Q: The target is a Cupin 2 conserved barrel domain-containing protein: MAMRHASPEEVFDLAPLGPKLKDARTTAVVKSEAFEVVRLIVHAGTDIKAHQVDGPITLHCLEGRALLGLPETSLELSAGQWVYLEGGVPHSLRGIEDTSLLLTILFFSGKFRTSQ

The starting design is a 72-residue minibinder: NPPLISGFRGYDRIMIEIQQSENGEYSREEFEEMLEELLEDYEEYKDRVSPEAVARYERAIELLRERIRALQ

Computed backbone of the complex, before any changes:
Amino acid sequence: MAMRHASPEEVFDLAPLGPKLKDARTTAVVKSEAFEVVRLIVHAGTDIKAHQVDGPITLHCLEGRALLGLPETSLELSAGQWVYLEGGVPHSLRGIEDTSLLLTILFFSGKFRTSQ
Amino acid sequence: NPPLISGFRGYDRIMIEIQQSENGEYSREEFEEMLEELLEDYEEYKDRVSPEAVARYERAIELLRERIRALQ
């Protein structure tokens, strides 16, 4: 139920949730060999504590406003804004208001980012 | 040998969901589905990721088992 994923070639609706945002929770959108996509919900005043992922990620704010915490700075993401992080960069999120973001996690083959 | 990959599928998402579950939003059945997903991917990918990624994934599995036990 909470694990429904989009199929290949399926048009998946990611329009802002609007009034439904307050009751929404984080759900998976795609899980594949090459990437995973998650609709993240971060309610106002709550946070996802710092953690890291080995592969690169992207974050696309779909609605609301959130603070992205990085090792040396914090970045604000509002609706329509997008950012990319390298693999291994620790990051956290805090909702400045109720926020929905699209998180994409990339996987790659080869050495573990210790080789260029 | 198969190519190494950067990490386990589902790891980041499930760690986020575990953090967000502190407010009782997830049922025991939902946690059991997450655990099944982790265990399947663990067996498939454990030889294709770094030892550090394996250790992190094993800790996530342990945490999820603890959450399931707490929801008796």
């Amino acid at each position: 139920m909470a694990m429904r994923h989009a199929s290949p070639e399926e048009v998946f609706d990611l329009a802002p949730l609007g009034p439904k945002l307050k009751d929404a929770r984080t759900t998976a959108v795609v899980k594949s060999e090459a990437f995973e996509v998650v609709r993240l919900i971060v309610h106002a005043g709550t946070d996802i504590k710092a953690h890291q992922v080995d592969g690169p990620i992207t974050l696309h704010c779909l609605e609301g406003r959130a603070l992205l915490g990085l090792p040396e700075t914090s970045l604000e993401l509002s609706a329509g804004q997008w950012v990319y992080l390298e693999g291994g960069v620790p990051h956290s999120l805090r909702g400045i208001e109720d926020t929905s973001l699209l998180l994409t996690i990339l996987f790659f083959s080869g050495k573990f980012r210790t080789s260029q | 040998n198969p190519p190494l990959i950067s990490g386990f599928r589902g790891y980041d998402r499930i760690m986020i969901e575990i953090q967000q579950s502190e407010n009782g939003e997830y049922s025991r059945e939902e946690f059991e589905e997450m655990l099944e997903e982790l265990l399947e991917d663990y067996e498939e990918y454990k030889d294709r990721v770094s030892p550090e990624a394996v250790a992190r994934y094993e800790r996530a599995i342990e945490l999820l088992r603890e959450r399931i036990r707490a929801l008796q």

How does it sit on the target?

A: Every structure and binding effect described here is predicted by computation, not measured. The binder's first helix lies against the target's strands, where its R13 forms a salt bridge with target E36, its I16 rests against target L40, I48 and H51, and its Q19 and Q20 make hydrogen bonds. The preceding loop runs beside target F107 and F108. Acidic residues on the second helix pair with target R25 and K31.

Q: What happens with G10Y, Y11R and E17R together?

A: The variant comes out behind in the prediction, so the start remains the working design. Originally, the G10 backbone hydrogen-bonds to target E36, while Y11 and E17 on the first helix graze target Q52 and T26. The variant cannot be placed reliably. Tyrosine may crowd the loop where glycine fits, but no mutation is isolated.

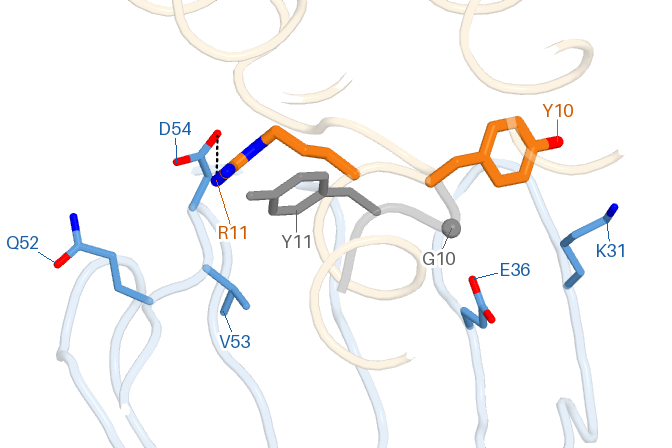
G10Y and Y11R, with old side chains in gray, new ones in orange, and target K31, E36, Q52, V53 and D54 in blue. The close-ups each come from a single predicted structure, whose polar contacts are dashed; a bond that most other predictions lack is treated as absent in the text.

Q: And Y26W?

A: The modelled interaction is about the same, and tyrosine stays. Either ring lies against target R25 from the loop after the first helix, so the larger one seems to add little. Elsewhere, binder Y11 gains contact with target V53, and binder I5 loses target F108.

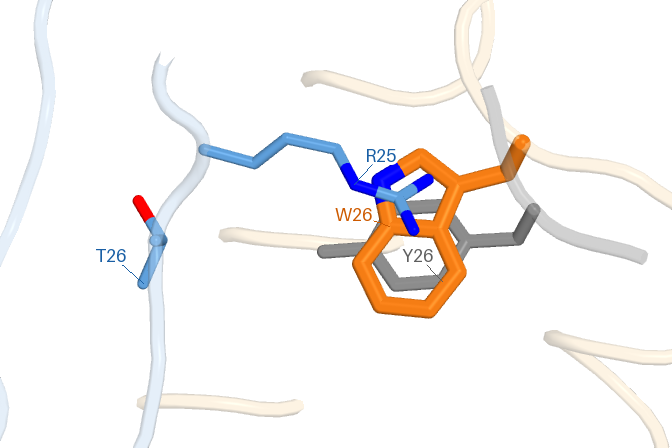
Y26W beside target R25 and T26.

Q: What does R9P do?

A: The modelled interaction gets stronger, and R9P enters the working design. Arginine in this loop touches target K31 and F107, bringing its positive charge close to the lysine's. Proline keeps both contacts and adds target S32. Relief from repulsion and a stiffer loop may outweigh two losses: binder I5's contact with target F108 and binder D12's hydrogen bond to target H51.

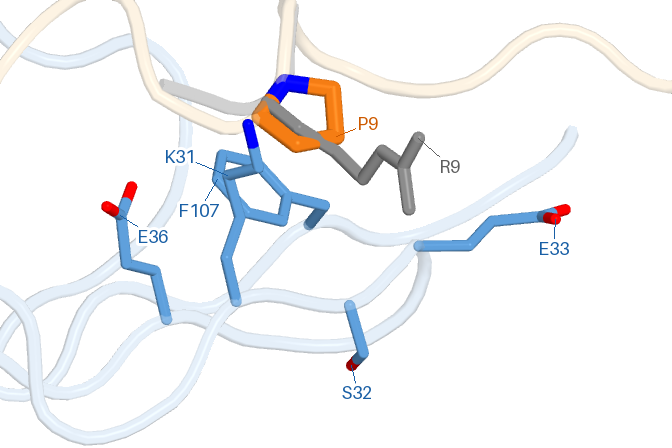
R9P among target K31, S32, E33, E36 and F107.

Q: What about P9N at the same position?

A: It is heavily disfavored by the calculation, so proline stays. Where proline nestles against target K31, S32 and F107, the asparagine variant has no dependable placement. Asparagine is also uncharged, which suggests that proline's ring shape or rigidity matters beyond simply removing a charge.

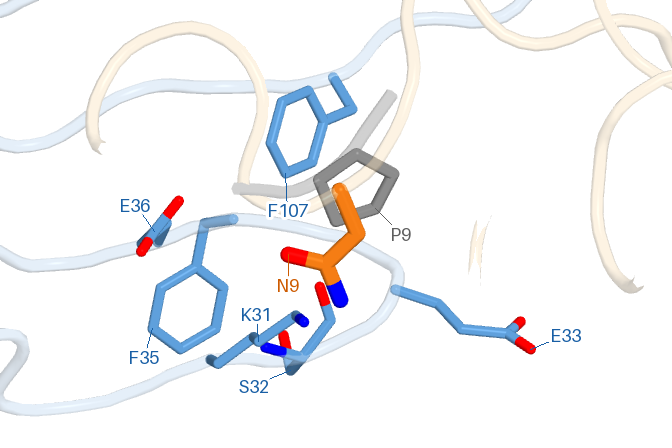
P9N with nearby target residues, including K31, S32 and F107.

Q: How does L4E fare?

A: It comes out ahead in the prediction and joins R9P in the working design. Leucine, near the binder's N-terminus, only brushes target F108, S109 and G110. Glutamate instead sits near target E33, a like charge that should repel it, so the contacts do not explain the gain.

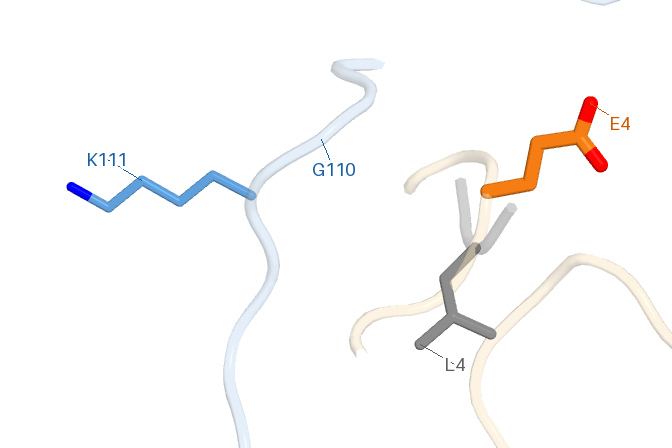
L4E near target G110 and K111.

Q: What does Y26W do on this background?

A: Here the modelled interaction gets much weaker, and the mutation is dropped. Tryptophan leans on target R25 as tyrosine does, while binder D12 and I16 gain contacts with target I105 and H51, respectively. None of that accounts for the decline, but it shows that a mutation's outcome can change with the surrounding sequence.

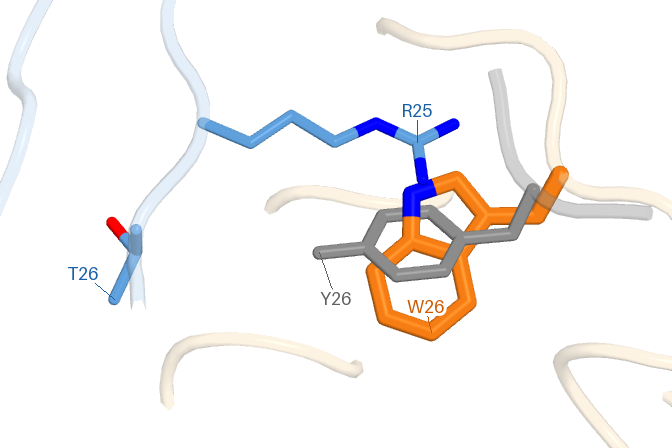
Y26W alongside target R25 and T26.

Q: And V49S?

A: The variant falls far behind in the prediction, so valine is kept. Neither residue makes lasting contact with the target from this loop after the second helix, though binder P9 loses target S32. Valine may support the binder's own fold in a way that small, polar serine cannot.

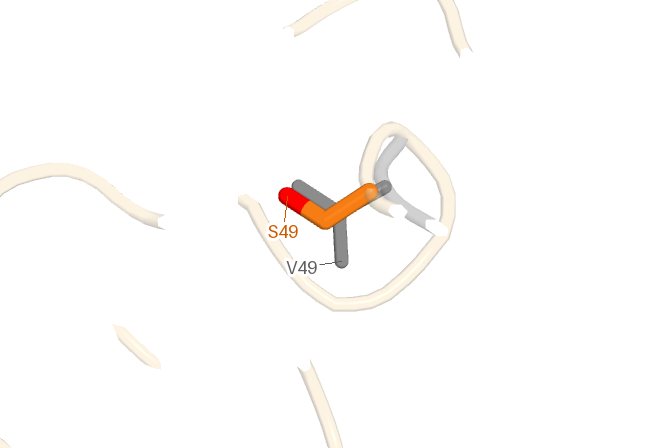
V49S, with no target residue near enough to be drawn.

Q: What comes of combining E4V, S6F and Y45V?

A: The set is strongly disfavored by the calculation and is not kept. V4 leaves the vicinity of target E33, and V45 on the second helix loses tyrosine's contact with that residue. In the loop, F6 touches target F108 and S109 but lacks serine's hydrogen bonds to the F108 backbone. Binder P9 also loses target S32, and binder I16 loses target L40 and I48. The binder seems to shift, though no single mutation can be blamed.

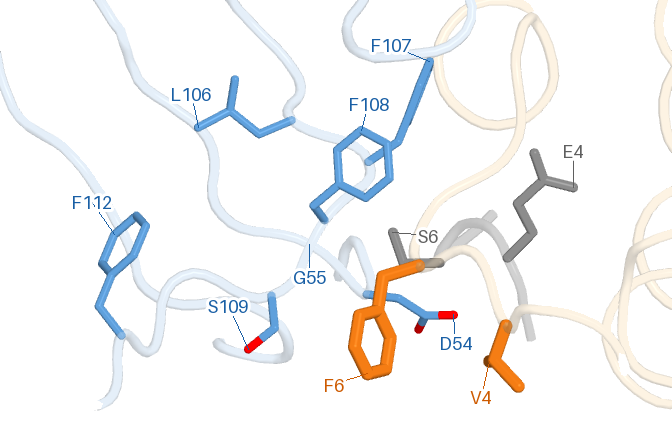
S6F and E4V, with target residues including D54, F107, F108 and S109.

Q: What is the effect of E17M?

A: The modelled interaction gets weaker, so glutamate remains. Both side chains reach target T26 from the first helix. Binder Y26 gains a hydrogen bond to that threonine's backbone, binder E37 gains packing with target K31, and binder E4 moves away from target E33. Against these apparent benefits, binder R13 loses its packing with target E36, which might contribute to the decline.

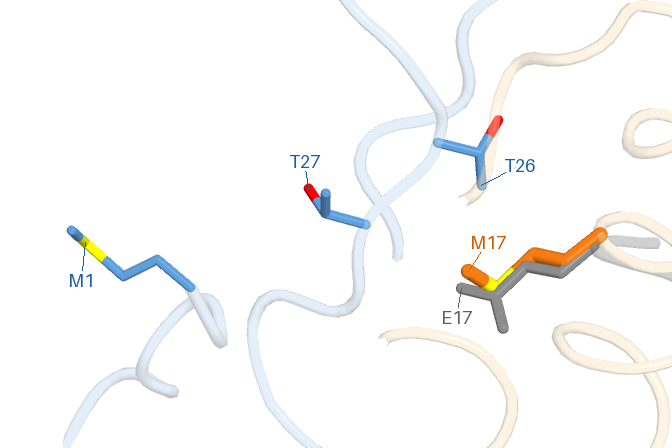
E17M near target M1, T26 and T27.

Q: How about E4L, Y26W and Y57Q together?

A: This combination is favored by the calculation and becomes the working design, with P9 retained. Position 4 returns to leucine, trading proximity to target E33 for a glancing touch on target S109. W26 keeps the contact with target R25, and position 57 on the third helix has no stable target contact before or after. Y57Q is the only mutation not seen earlier, but it is not isolated, and the contacts leave the gain unexplained.

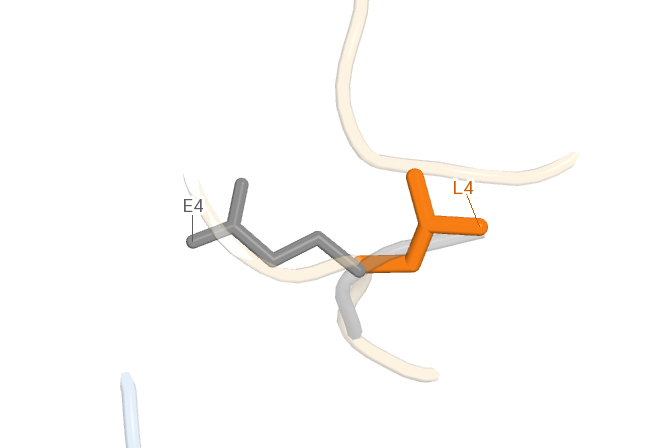
E4L, with no target residue within drawing distance.

Q: What follows from P9K, R13K and W26L?

A: The modelled interaction gets far weaker, and the working design stands. The variant has no trustworthy pose, so only the old contacts offer clues. K9 could restore repulsion with target K31. K13 keeps its charge but lacks arginine's broad, flat tip for pairing with target E36, and L26 removes the ring beside target R25. Any of these could contribute.

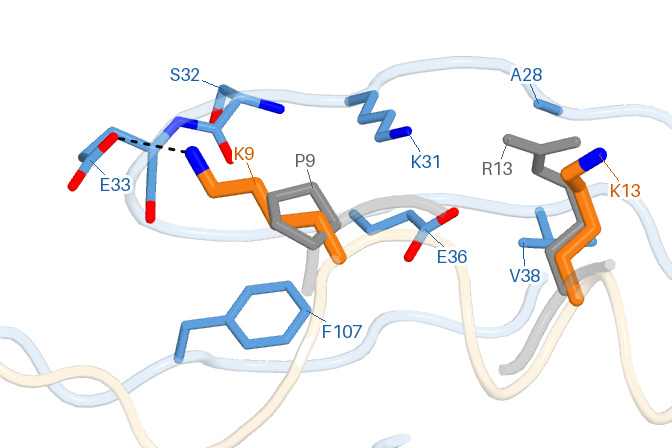
P9K and R13K among target residues including A28, K31, E36 and F107.

Q: And E44R?

A: It comes out roughly level in the prediction and is not adopted. In the working design, this second-helix glutamate has no persistent target contact, and arginine finds none either, which probably explains why reversing the charge matters so little.

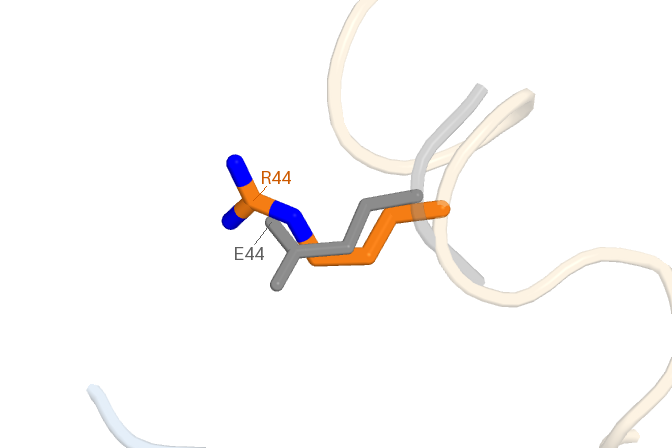
E44R, with no target residue close enough to show.

Q: What about S6L, D12W and W26N?

A: Together they are disfavored by the calculation, and none is carried forward. L6 spreads over target D54, G55 and F107 through S109, exchanging serine's hydrogen bond to target F108 for a backbone bond to target F107. W12 on the first helix adds target H51 and I105 to aspartate's contact with target V53, and binder Q19 gains a hydrogen bond to target D47.

However, N26 hardly reaches target R25, and binder E25 loses its backbone bond to that arginine. Binder R13 and E17 also lose packing with target E36 and T26. The gains may not repay these losses.

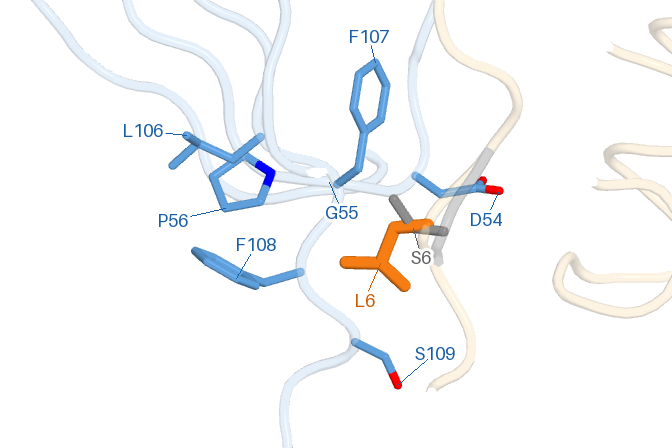
S6L with target residues including D54, G55, F107 and F108.

Q: How does Q20Y turn out?

A: It lands far behind in the prediction, so glutamine stays. From the first helix, glutamine hydrogen-bonds to both target T26 and the backbone of target I41. Tyrosine keeps only the latter bond, and binder R13 loses packing with target E36. The site appears to suit a flexible amide that can both donate and accept hydrogen bonds better than a bulky ring.

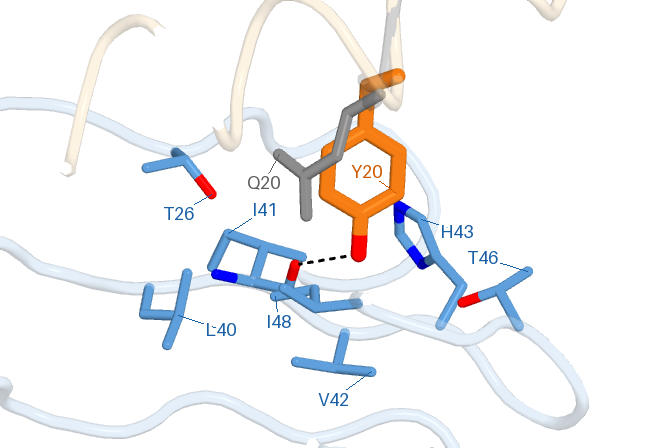
Q20Y surrounded by target residues including T26, L40, I41 and I48.

Q: What do P9H, R13D and I16A do together?

A: They make the modelled interaction much weaker and are discarded. The variant's position on the target is uncertain, but each mutation has a plausible cost. H9 gives up proline's fit against target K31, S32 and F107. D13 puts a negative charge where arginine pairs with target E36, and A16 removes most of the hydrophobic side chain that covers target L40 and I48. Their shares cannot be separated.

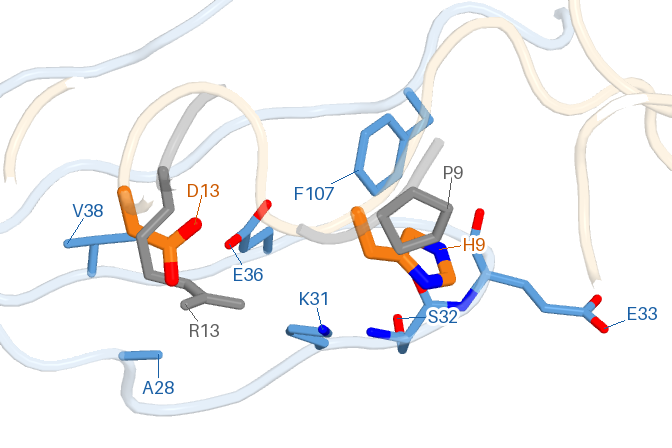
P9H and R13D with target residues including K31, S32, E36 and F107.

Q: And F8M?

A: The calculation has no real preference, so phenylalanine remains. Both loop residues merely skim target F107, which may be why either hydrophobic side chain serves. Binder Q19 gains a hydrogen bond to the backbone of target D47 without evident benefit.

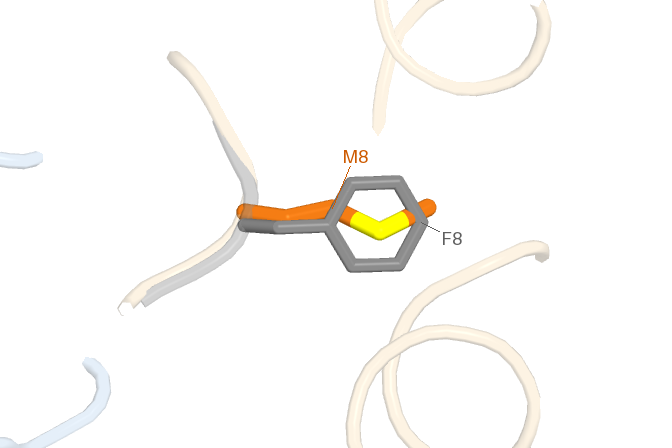
F8M, with no target residue near enough to appear.

Q: What happens with G7F?

A: It is sharply disfavored by the calculation, and glycine is retained. Glycine scarcely meets target F107, whereas phenylalanine presses against target V53, D54, G55, I105 and F107. Binder E44 also ends up near the like charge of target E33. The loop may need glycine's small size or backbone freedom more than it needs extra contact.

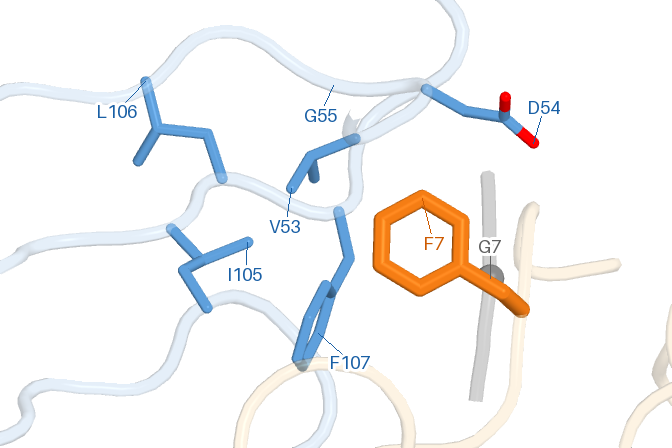
G7F beside target V53, D54, G55, I105, L106 and F107.

Q: Which design is best overall?

A: The one carrying R9P, Y26W and Y57Q, with position 4 back at its original leucine. It comes out far ahead of the start in the prediction, and its interface is modelled with confidence.

Its sequence is: NPPLISGFPGYDRIMIEIQQSENGEWSREEFEEMLEELLEDYEEYKDRVSPEAVARQERAIELLRERIRALQ

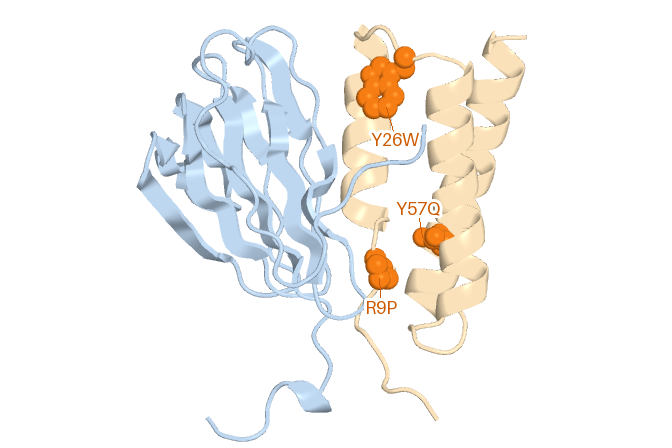
The whole final complex, with the target in pale blue, the binder in pale orange and side chains that differ from the start as orange spheres.

Q: So what does this target want from a binder?

A: The predictions favor a compact loop beside target K31, S32 and F107, with proline at binder position 9 and glycine at 7. On the first helix, they favor Q20, which links target T26 and I41. The modelled interface also uses binder S6 and G10 for hydrogen bonds, positive R13 against target E36, and hydrophobic I16 over target L40 and I48, although these positions change only in combinations.

An aromatic residue at binder position 26 appears to suit target R25, with the choice of ring depending on the background. Opposite charges complete the interface: binder E30 with target R25, binder E37 and D41 with target K31, binder R48 with target E33, and binder R56 with target D54.

The predictions argue against arginine or asparagine at binder position 9, phenylalanine at 7, methionine at 17 and tyrosine at 20. They also disfavor serine in place of binder V49, even though that residue has no lasting contact with the target.